# Editing an antibody against the S4 domain of a tyrosine–tRNA ligase

The target is the S4 RNA-binding domain of tyrosine–tRNA ligase from Onion yellows phytoplasma.

Target sequence: ILLVDALVQTKLATSKSEAREFIKDNTIKLFNQKIKSLDFAITKKNTLFDKYVLLKKGKKNNALIVF

Starting antibody Fv, numbered sequentially along each chain: VH: QVQLVQSGAEVKKPGSSVKVSCKASGGTLNTLYFGWVRQAPGQGLEWVGSVVLVLDETNYARKFQGRVTITADKSSNIAYMELTSLRFEDTAVYYCARDNQDPSGRIFNNVYFALEVWGQGTTVTVSS VL: QSALTQPPSASGSPGQSVTISCTGTYNDPGYDIFFSWYQQHAGKVPKLMIFEVDDRASGVPDRFSGSKSGNTASLTVSGLQAEDEADYYCSSFVIQTLKSVFGGGTKLTVL

Here is the predicted structure of the unmutated complex.
Amino acid sequence: ILLVDALVQTKLATSKSEAREFIKDNTIKLFNQKIKSLDFAITKKNTLFDKYVLLKKGKKNNALIVF
Amino acid sequence: QVQLVQSGAEVKKPGSSVKVSCKASGGTLNTLYFGWVRQAPGQGLEWVGSVVLVLDETNYARKFQGRVTITADKSSNIAYMELTSLRFEDTAVYYCARDNQDPSGRIFNNVYFALEVWGQGTTVTVSS
Amino acid sequence: QSALTQPPSASGSPGQSVTISCTGTYNDPGYDIFFSWYQQHAGKVPKLMIFEVDDRASGVPDRFSGSKSGNTASLTVSGLQAEDEADYYCSSFVIQTLKSVFGGGTKLTVL
Repeated sequence: ILLVDALVQTKLATSKSEAREFIKDNTIKLFNQKIKSLDFAITKKNTLFDKYVLLKKGKKNNALIVF
Repeated sequence: QVQLVQSGAEVKKPGSSVKVSCKASGGTLNTLYFGWVRQAPGQGLEWVGSVVLVLDETNYARKFQGRVTITADKSSNIAYMELTSLRFEDTAVYYCARDNQDPSGRIFNNVYFALEVWGQGTTVTVSS
Repeated sequence: QSALTQPPSASGSPGQSVTISCTGTYNDPGYDIFFSWYQQHAGKVPKLMIFEVDDRASGVPDRFSGSKSGNTASLTVSGLQAEDEADYYCSSFVIQTLKSVFGGGTKLTVL
């Protein structure tokens, strides 16, 4: 799944345009890793135990995605 | 509002086992984070283990590894903690506790991992 | 293996502010850690006060606040009242290991 699409599906962003702005602003982390690439795709390699990722926007907003 | 009701007090001999039950009432066990915490007389809170139910992952504190088993029966809404090879220092009140989230699906917004709903506690006394 | 260090006691007079610290001893800068605070009056079950560092649980007065800097979480009780006399425990959860720990507790005395 593309990070832009994940941000919209998790409601961390209201649109793909807003999601791209959040990525450009360095506010997006996958677990504790900042993601700066607009074309980043979340794959099995990014998951823990092949099961989940934690997606964060800023200090207070998060989403848990279970695969 | 969900409530957690635990089984009654137990008196056990060293080397035996105890199995404490925790039943969800007014709701289900369907939660993100469910845990067992104990408190020995005059002592602080101690995490025994927990389940992240949406991940089907159970984790235990290192000191209990190999002696504790945490299980849940979603159909009956009863969770269990079994502690084996009991020692005198296992004398404590054992609490079950959970978050106050009701997860569904595969995407969970604004998750937290805190124990908001507590059972009344089950006193386990290990005495010869 | 994580540990959380709290001062064993704290005190203040009514109306003052008291801050209780909770410092992690693990050295994993890449971990995502969820902090929470619990209050326990003598003979009672614990009560969640603060979760996710600084969010108040339902029914918790706004004179209870949380913060975090680095590996140290803090609970501040402002406008101290007699009923605030209790034991306070911090707790952490690490998403990468799915493990929790409690701090040793702080006995708060209202003078």

Every structure and binding change described here is a computational prediction, not an experimental observation.

## Design 1: light-chain P29I/F34A

In CDR-L1, the Pro29 backbone hydrogen-bonds to target Asn32, and Phe34 rests against target Leu54. Versus the starting antibody, our first working design, the P29I/F34A variant is probably the weaker binder.

Neither new residue keeps a steady hold on the target, and light-chain Asp32 loses its packing with target Phe31 and Leu54, although light-chain Leu98 reaches target Tyr52. Removing a rigid proline and a large ring may loosen the loop, but their effects cannot be separated. Both edits are dropped.

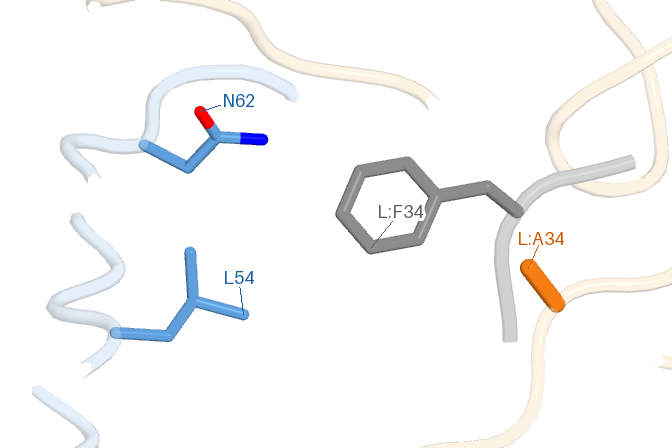
Light-chain F34A near target Leu54 and Asn62, with the old side chain gray, the new one orange and target residues blue. Here and below, any dashes link polar atoms that lie close in one sampled model; some don't hold up in repeat predictions, and the text doesn't count them.

## Design 2: light-chain Y31R

Tyr31, also in CDR-L1, only grazes target Asn32. Compared with the working design, Y31R is predicted to bind about equally well.

Arginine makes the same marginal contact, so its charge apparently finds no useful partner. Tyrosine stays.

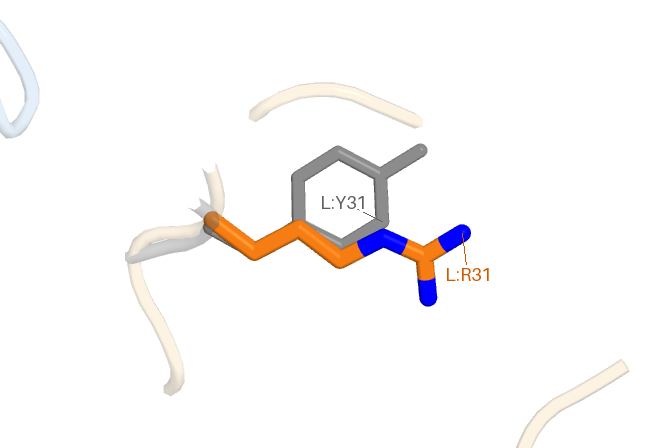
Light-chain Y31R, with no target residue near enough to draw.

## Design 3: heavy-chain E57Q

Glu57 in CDR-H2 forms a salt bridge with target Lys51. When E57Q is introduced into the working design, modelled binding holds steady.

Glutamine gives up the bridge and merely brushes target Phe49 and Lys51. The ion pair seems worth little, as is common where water competes for both charges. The edit is not kept.

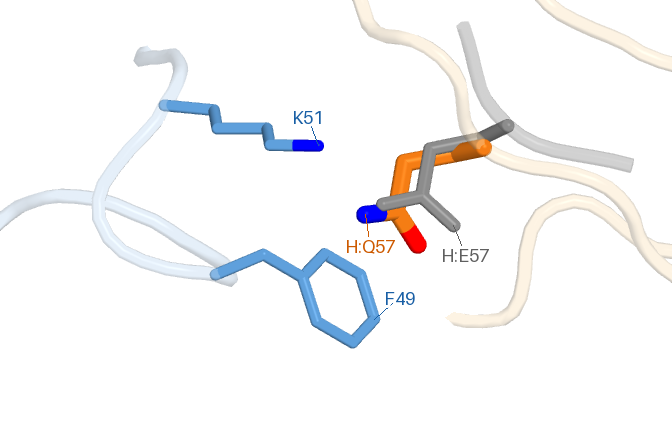
Heavy-chain E57Q beside target Phe49 and Lys51.

## Design 4: light-chain D32Q

Asp32 in CDR-L1 lies against target Phe31, Asn32 and Leu54, hydrogen-bonds to the Asn32 backbone and forms a salt bridge with target Lys56. The predicted affinity with D32Q roughly equals that of the working design.

Glutamine contacts Leu54 and Lys56 and hydrogen-bonds to the lysine, while heavy-chain Ile107 slips off target Gln9. The new interactions may offset those lost. Aspartate stays.

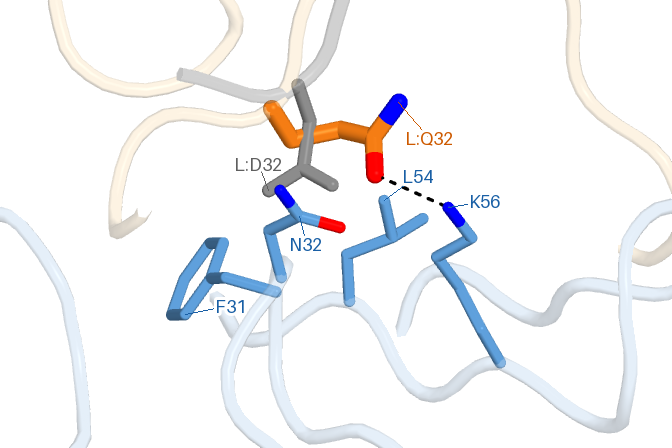
Light-chain D32Q among target Phe31, Asn32, Leu54 and Lys56.

## Design 5: heavy-chain R106Y/N109F

In CDR-H3, Arg106 rests on target Val66, pairs with it backbone to backbone, and adds side-chain hydrogen bonds to the main chain of target Val66 and Phe67. Asn109 hydrogen-bonds to the backbone of target Thr10. There is reason to expect that R106Y/N109F makes binding weaker.

Tyr106 keeps only the backbone pairing and packing, and Phe109 trades its hydrogen bond for contact with target Lys11. Heavy-chain Asn110 and Val111 rearrange their bonds to target Asn62, and light-chain Ile95 leaves target Phe31. Lost polar contacts could explain the decline, though either edit might be responsible. Neither is kept.

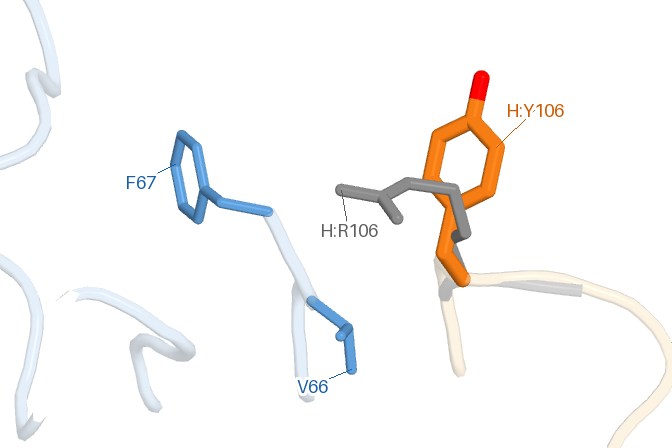
Heavy-chain R106Y beside target Val66 and Phe67.

## Design 6: heavy-chain D56N

Asp56 in CDR-H2 makes only glancing contact with target Lys51. Versus the working design, the D56N variant is probably an equally good binder.

Asparagine is just as peripheral, suggesting that the negative charge contributes little. The working design is unchanged.

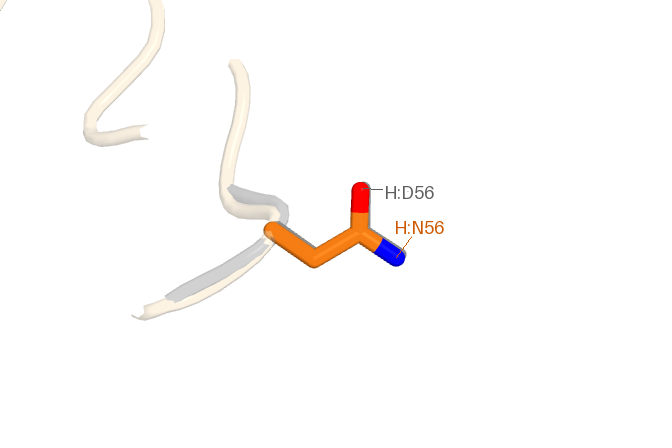
Heavy-chain D56N, with no target residue close enough to appear.

## Design 7: heavy-chain E57I/light-chain F35I

Heavy-chain Glu57 has its salt bridge to target Lys51, while light-chain Phe35 in CDR-L1 has no lasting target contact. Against the working design, E57I/F35I is predicted to bind better.

Ile57 settles against target Phe49 and Lys51, and Ile35 stays out of contact. Heavy-chain Leu55 gains packing with Lys51, as does light-chain Leu98 with target Tyr52. An aromatic ring and a lysine's hydrocarbon stem plausibly suit isoleucine better than glutamate or glutamine, although an indirect contribution from F35I cannot be excluded. Both edits enter the working design.

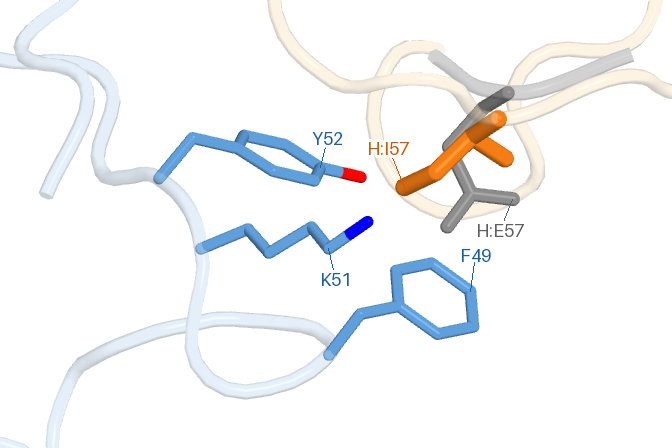
Heavy-chain E57I with target Phe49, Lys51 and Tyr52.

## Design 8: heavy-chain R106K

In the new working design, Arg106 holds target Val66 through backbone pairing and packing. When R106K is introduced, computed binding stays about level.

Lysine preserves both interactions, neither of which seems to require arginine's particular charged tip. Arginine remains.

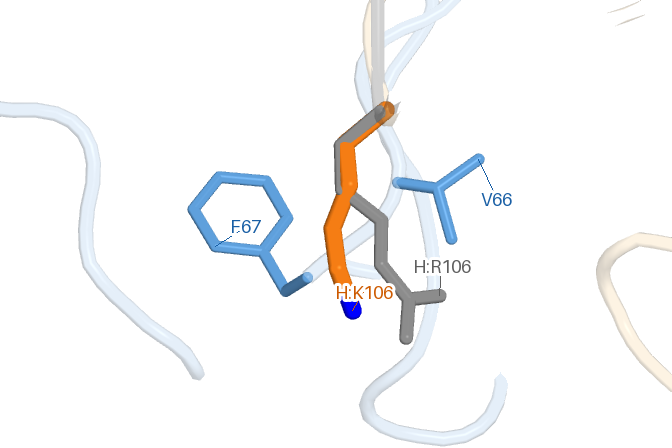
Heavy-chain R106K next to target Val66 and Phe67.

## Design 9: light-chain D32M/Q96T

Asp32 touches target Phe31, Asn32 and Leu54, with polar links to the Asn32 backbone and target Lys56. Gln96 in CDR-L3 leans on target Leu48. The affinity predicted for D32M/Q96T trails that of the working design.

Met32 retains only packing with Phe31 and Asn32. Thr96 still meets Leu48, and light-chain Ile95 picks up Leu54. Since glutamine at position 32 keeps a bond to Lys56 and is tolerated, lost polar bonding is a likely cause, though Q96T may share the blame. Both edits are dropped.

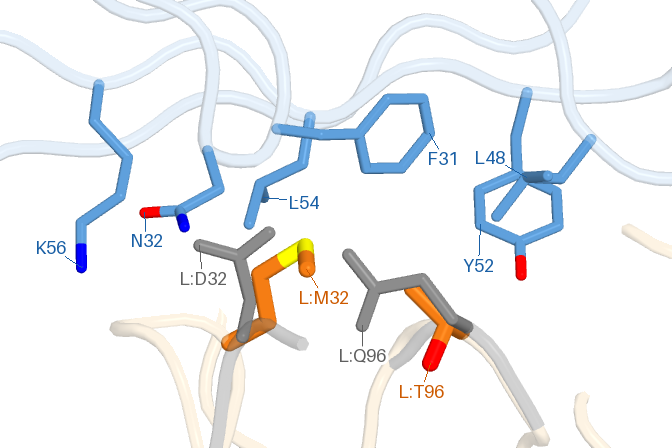
Light-chain D32M/Q96T with target Phe31, Asn32, Leu48, Tyr52, Leu54 and Lys56.

## Design 10: heavy-chain F113Y

Phe113 in CDR-H3 just skims target Leu64. Adding a hydroxyl through F113Y is expected to weaken binding.

Tyrosine is equally marginal at Leu64, but the backbone of heavy-chain Asn110 loses a hydrogen bond to target Asn62. The hydroxyl may nudge the loop and so act at a distance. Phenylalanine stays.

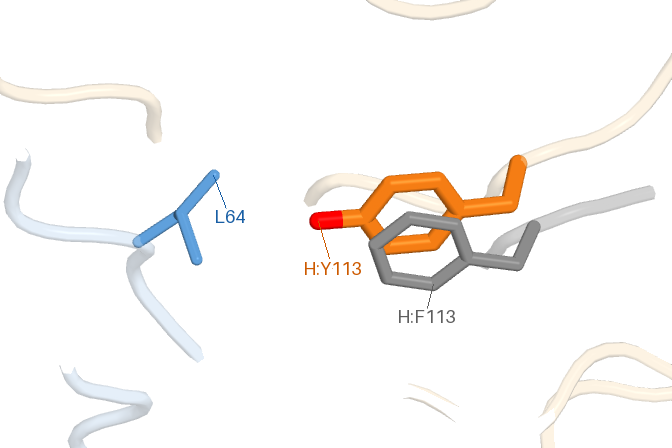
Heavy-chain F113Y near target Leu64.

## Design 11: heavy-chain N109M

The Asn109 side chain hydrogen-bonds to the backbone of target Thr10. Versus the working design, the N109M variant is probably the weaker binder.

Methionine lies along target Thr10 and Lys11 without that bond, and the contacts around target Asn62 shift just as in design 5. Two nonpolar replacements now accompany the same disturbance, suggesting that asparagine helps position CDR-H3. The edit is discarded.

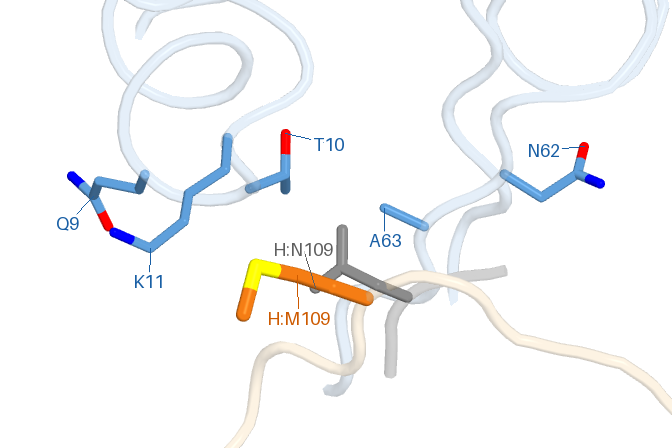
Heavy-chain N109M among target Gln9, Thr10, Lys11, Asn62 and Ala63.

## Design 12: heavy-chain F108Y/light-chain D55N

Heavy-chain Phe108 pairs with the backbone of target Leu64 and covers Leu64 and Val66. Light-chain Asp55 in CDR-L2 forms a salt bridge with target Lys60. Relative to the working design, F108Y/D55N is modelled to bind about as well.

Tyr108 reproduces the phenylalanine's contacts, while Asn55 disengages. Unless the edits cancel, that bridge appears dispensable, perhaps because light-chain Asp54 also pairs with Lys60. Neither edit is kept.

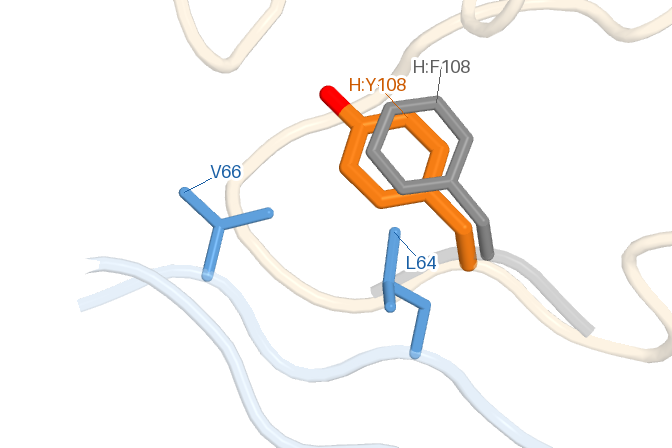
Heavy-chain F108Y beside target Leu64 and Val66.

## Design 13: heavy-chain V54I

Val54 in CDR-H2 scarcely reaches target Val66. When V54I is introduced into the working design, predicted binding holds steady.

The longer isoleucine now meets Val66, and heavy-chain Asn110 gains a hydrogen bond to the backbone of target Asn62. Extra contacts evidently need not bring a net gain. Valine stays.

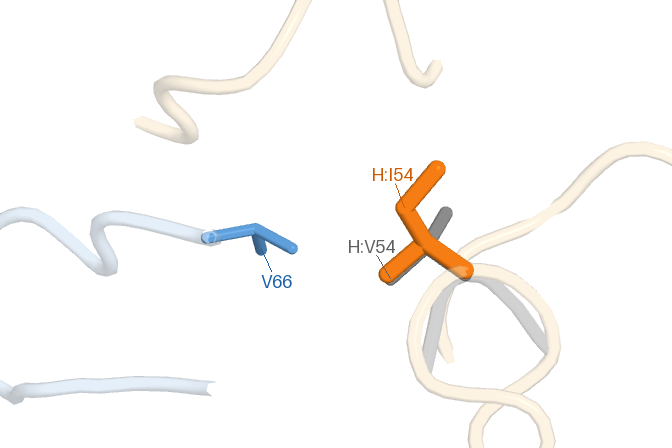
Heavy-chain V54I next to target Val66.

## Design 14: heavy-chain Y112N

Tyr112 sits in CDR-H3 without any persistent target contact. The computed affinity with Y112N exceeds that of the working design.

Asn112 does not engage the target either, but heavy-chain Asn110 gains a hydrogen bond to the backbone of target Asn62. That bond also appears in design 13 without benefit, so the contacts do not fully explain this result. A change in the loop's preferred shape is one possibility. Y112N joins the working design.

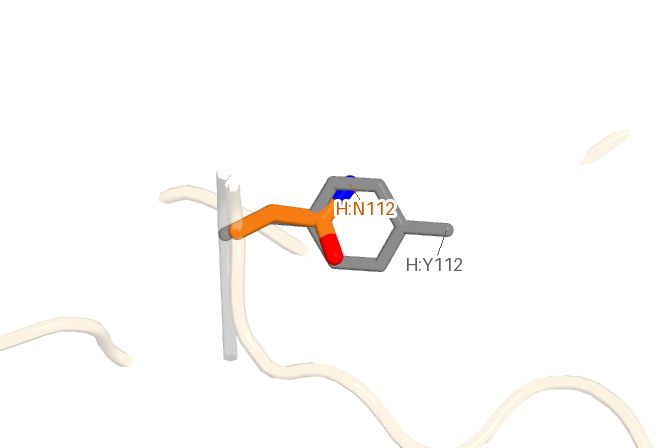
Heavy-chain Y112N, with no target residue within drawing range.

## Design 15: heavy-chain F108I

Phe108 still pairs with the backbone of target Leu64, but its ring now rests only on target Val66. There is reason to expect that F108I makes binding stronger.

Isoleucine keeps the backbone bond and moves its packing to Leu64. Its β-branched shape favors an extended backbone, which may suit pairing with this target strand better than phenylalanine or tyrosine does. The contacts alone do not account for the gain: heavy-chain Leu32 leaves Leu64, and heavy-chain Asn110 and light-chain Glu52 each lose a bond to target Asn62. F108I is carried forward.

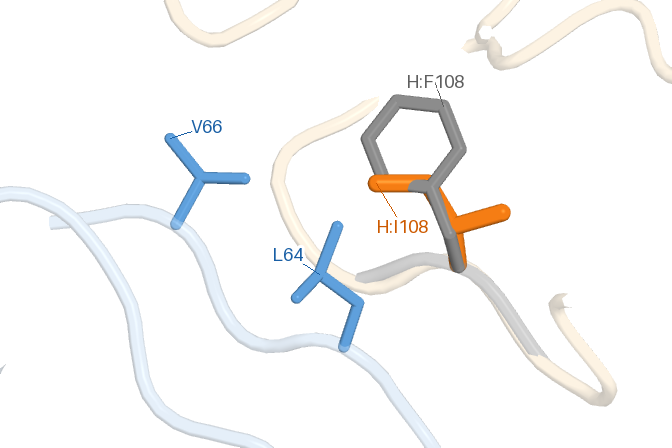
Heavy-chain F108I beside target Leu64 and Val66.

## Design 16: heavy-chain V54S/D56E

By now Val54 sits against target Val66, while Asp56 remains at the fringe of target Lys51. Versus the working design, the V54S/D56E variant is probably an equally good binder.

Ser54 only brushes Val66, and Glu56 stays peripheral. Heavy-chain Leu32 regains target Leu64, while light-chain Tyr31 loses a backbone hydrogen bond to target Asn32. As in designs 6 and 13, these positions seem permissive. Neither edit is kept.

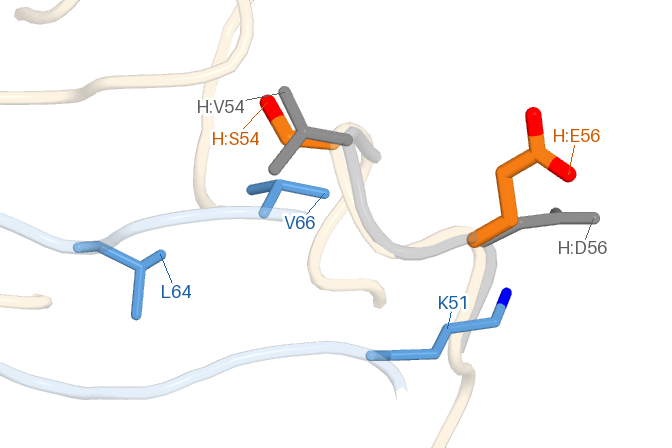
Heavy-chain V54S/D56E with target Lys51, Leu64 and Val66.

## Design 17: heavy-chain V111S

Val111 in CDR-H3 hydrogen-bonds through its backbone to target Asn62. Compared with the working design, V111S is predicted to bind worse.

Serine keeps that bond. Light-chain Tyr31 loses its link to target Asn32, but design 16 tolerates the same loss, so the contacts leave the decline unexplained. Valine's nonpolar, branched side chain may help brace the loop, and it is retained.

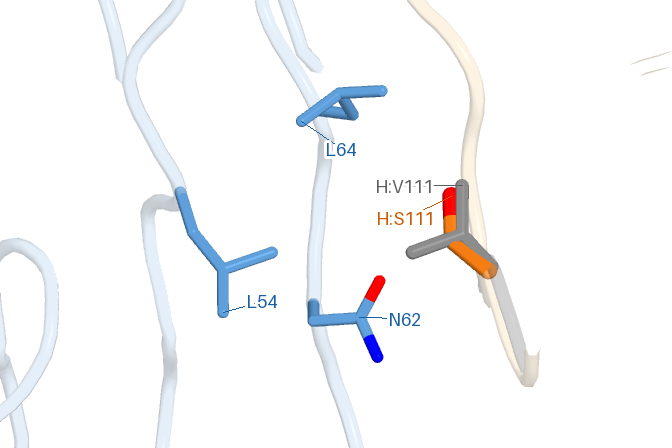
Heavy-chain V111S near target Leu54, Asn62 and Leu64.

## The final design

The best design is design 15, which combines heavy-chain E57I/F108I/Y112N with light-chain F35I. It is predicted to bind far better than the starting antibody, and its interface is modelled with confidence.

Final sequence: VH: QVQLVQSGAEVKKPGSSVKVSCKASGGTLNTLYFGWVRQAPGQGLEWVGSVVLVLDITNYARKFQGRVTITADKSSNIAYMELTSLRFEDTAVYYCARDNQDPSGRIINNVNFALEVWGQGTTVTVSS VL: QSALTQPPSASGSPGQSVTISCTGTYNDPGYDIFISWYQQHAGKVPKLMIFEVDDRASGVPDRFSGSKSGNTASLTVSGLQAEDEADYYCSSFVIQTLKSVFGGGTKLTVL

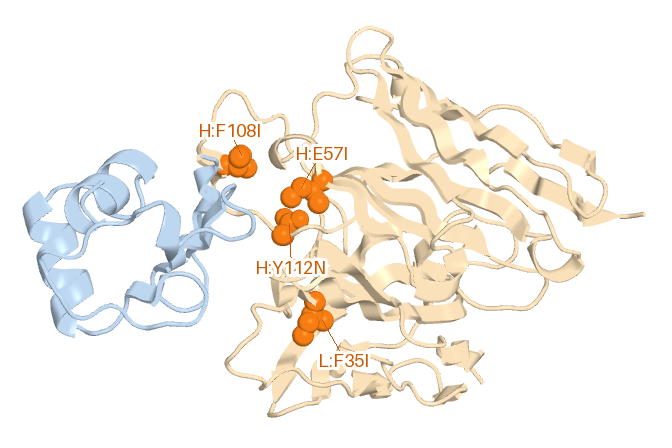
The whole final complex, with the target pale blue, the antibody pale orange and the side chains that differ from the start as orange spheres.

## What this target wants from a binder

The predictions favor a CDR-H3 that runs alongside a target strand, with heavy-chain positions 106, 108 and 110 pairing backbone to backbone with target Val66, Leu64 and Asn62. Position 106 accepts arginine or lysine, and 108 does better with isoleucine than phenylalanine. Position 109 prefers asparagine, which can bond to the backbone of target Thr10. Side chains with little direct contact matter too: valine is favored over serine at 111, asparagine over tyrosine at 112, and phenylalanine over tyrosine at 113.

Around target Phe49, Lys51 and Tyr52, the favored design offers nonpolar side chains: heavy-chain Leu55 and Ile57, and light-chain Ile95 and Leu98. The evidence for Ile57 comes only in combination with light-chain Ile35. Light-chain position 32 appears to want a polar partner for target Lys56, either aspartate or glutamine.

The predictions argue against nonpolar replacements at heavy-chain 109, and against the light-chain pairs P29I/F34A and D32M/Q96T, both of which strip contacts from CDR-L1. They are largely indifferent to the edits tried at heavy-chain 54 and 56 and light-chain 31 and 55, and they give little reason to protect the salt bridge to target Lys51 when nonpolar packing can take its place.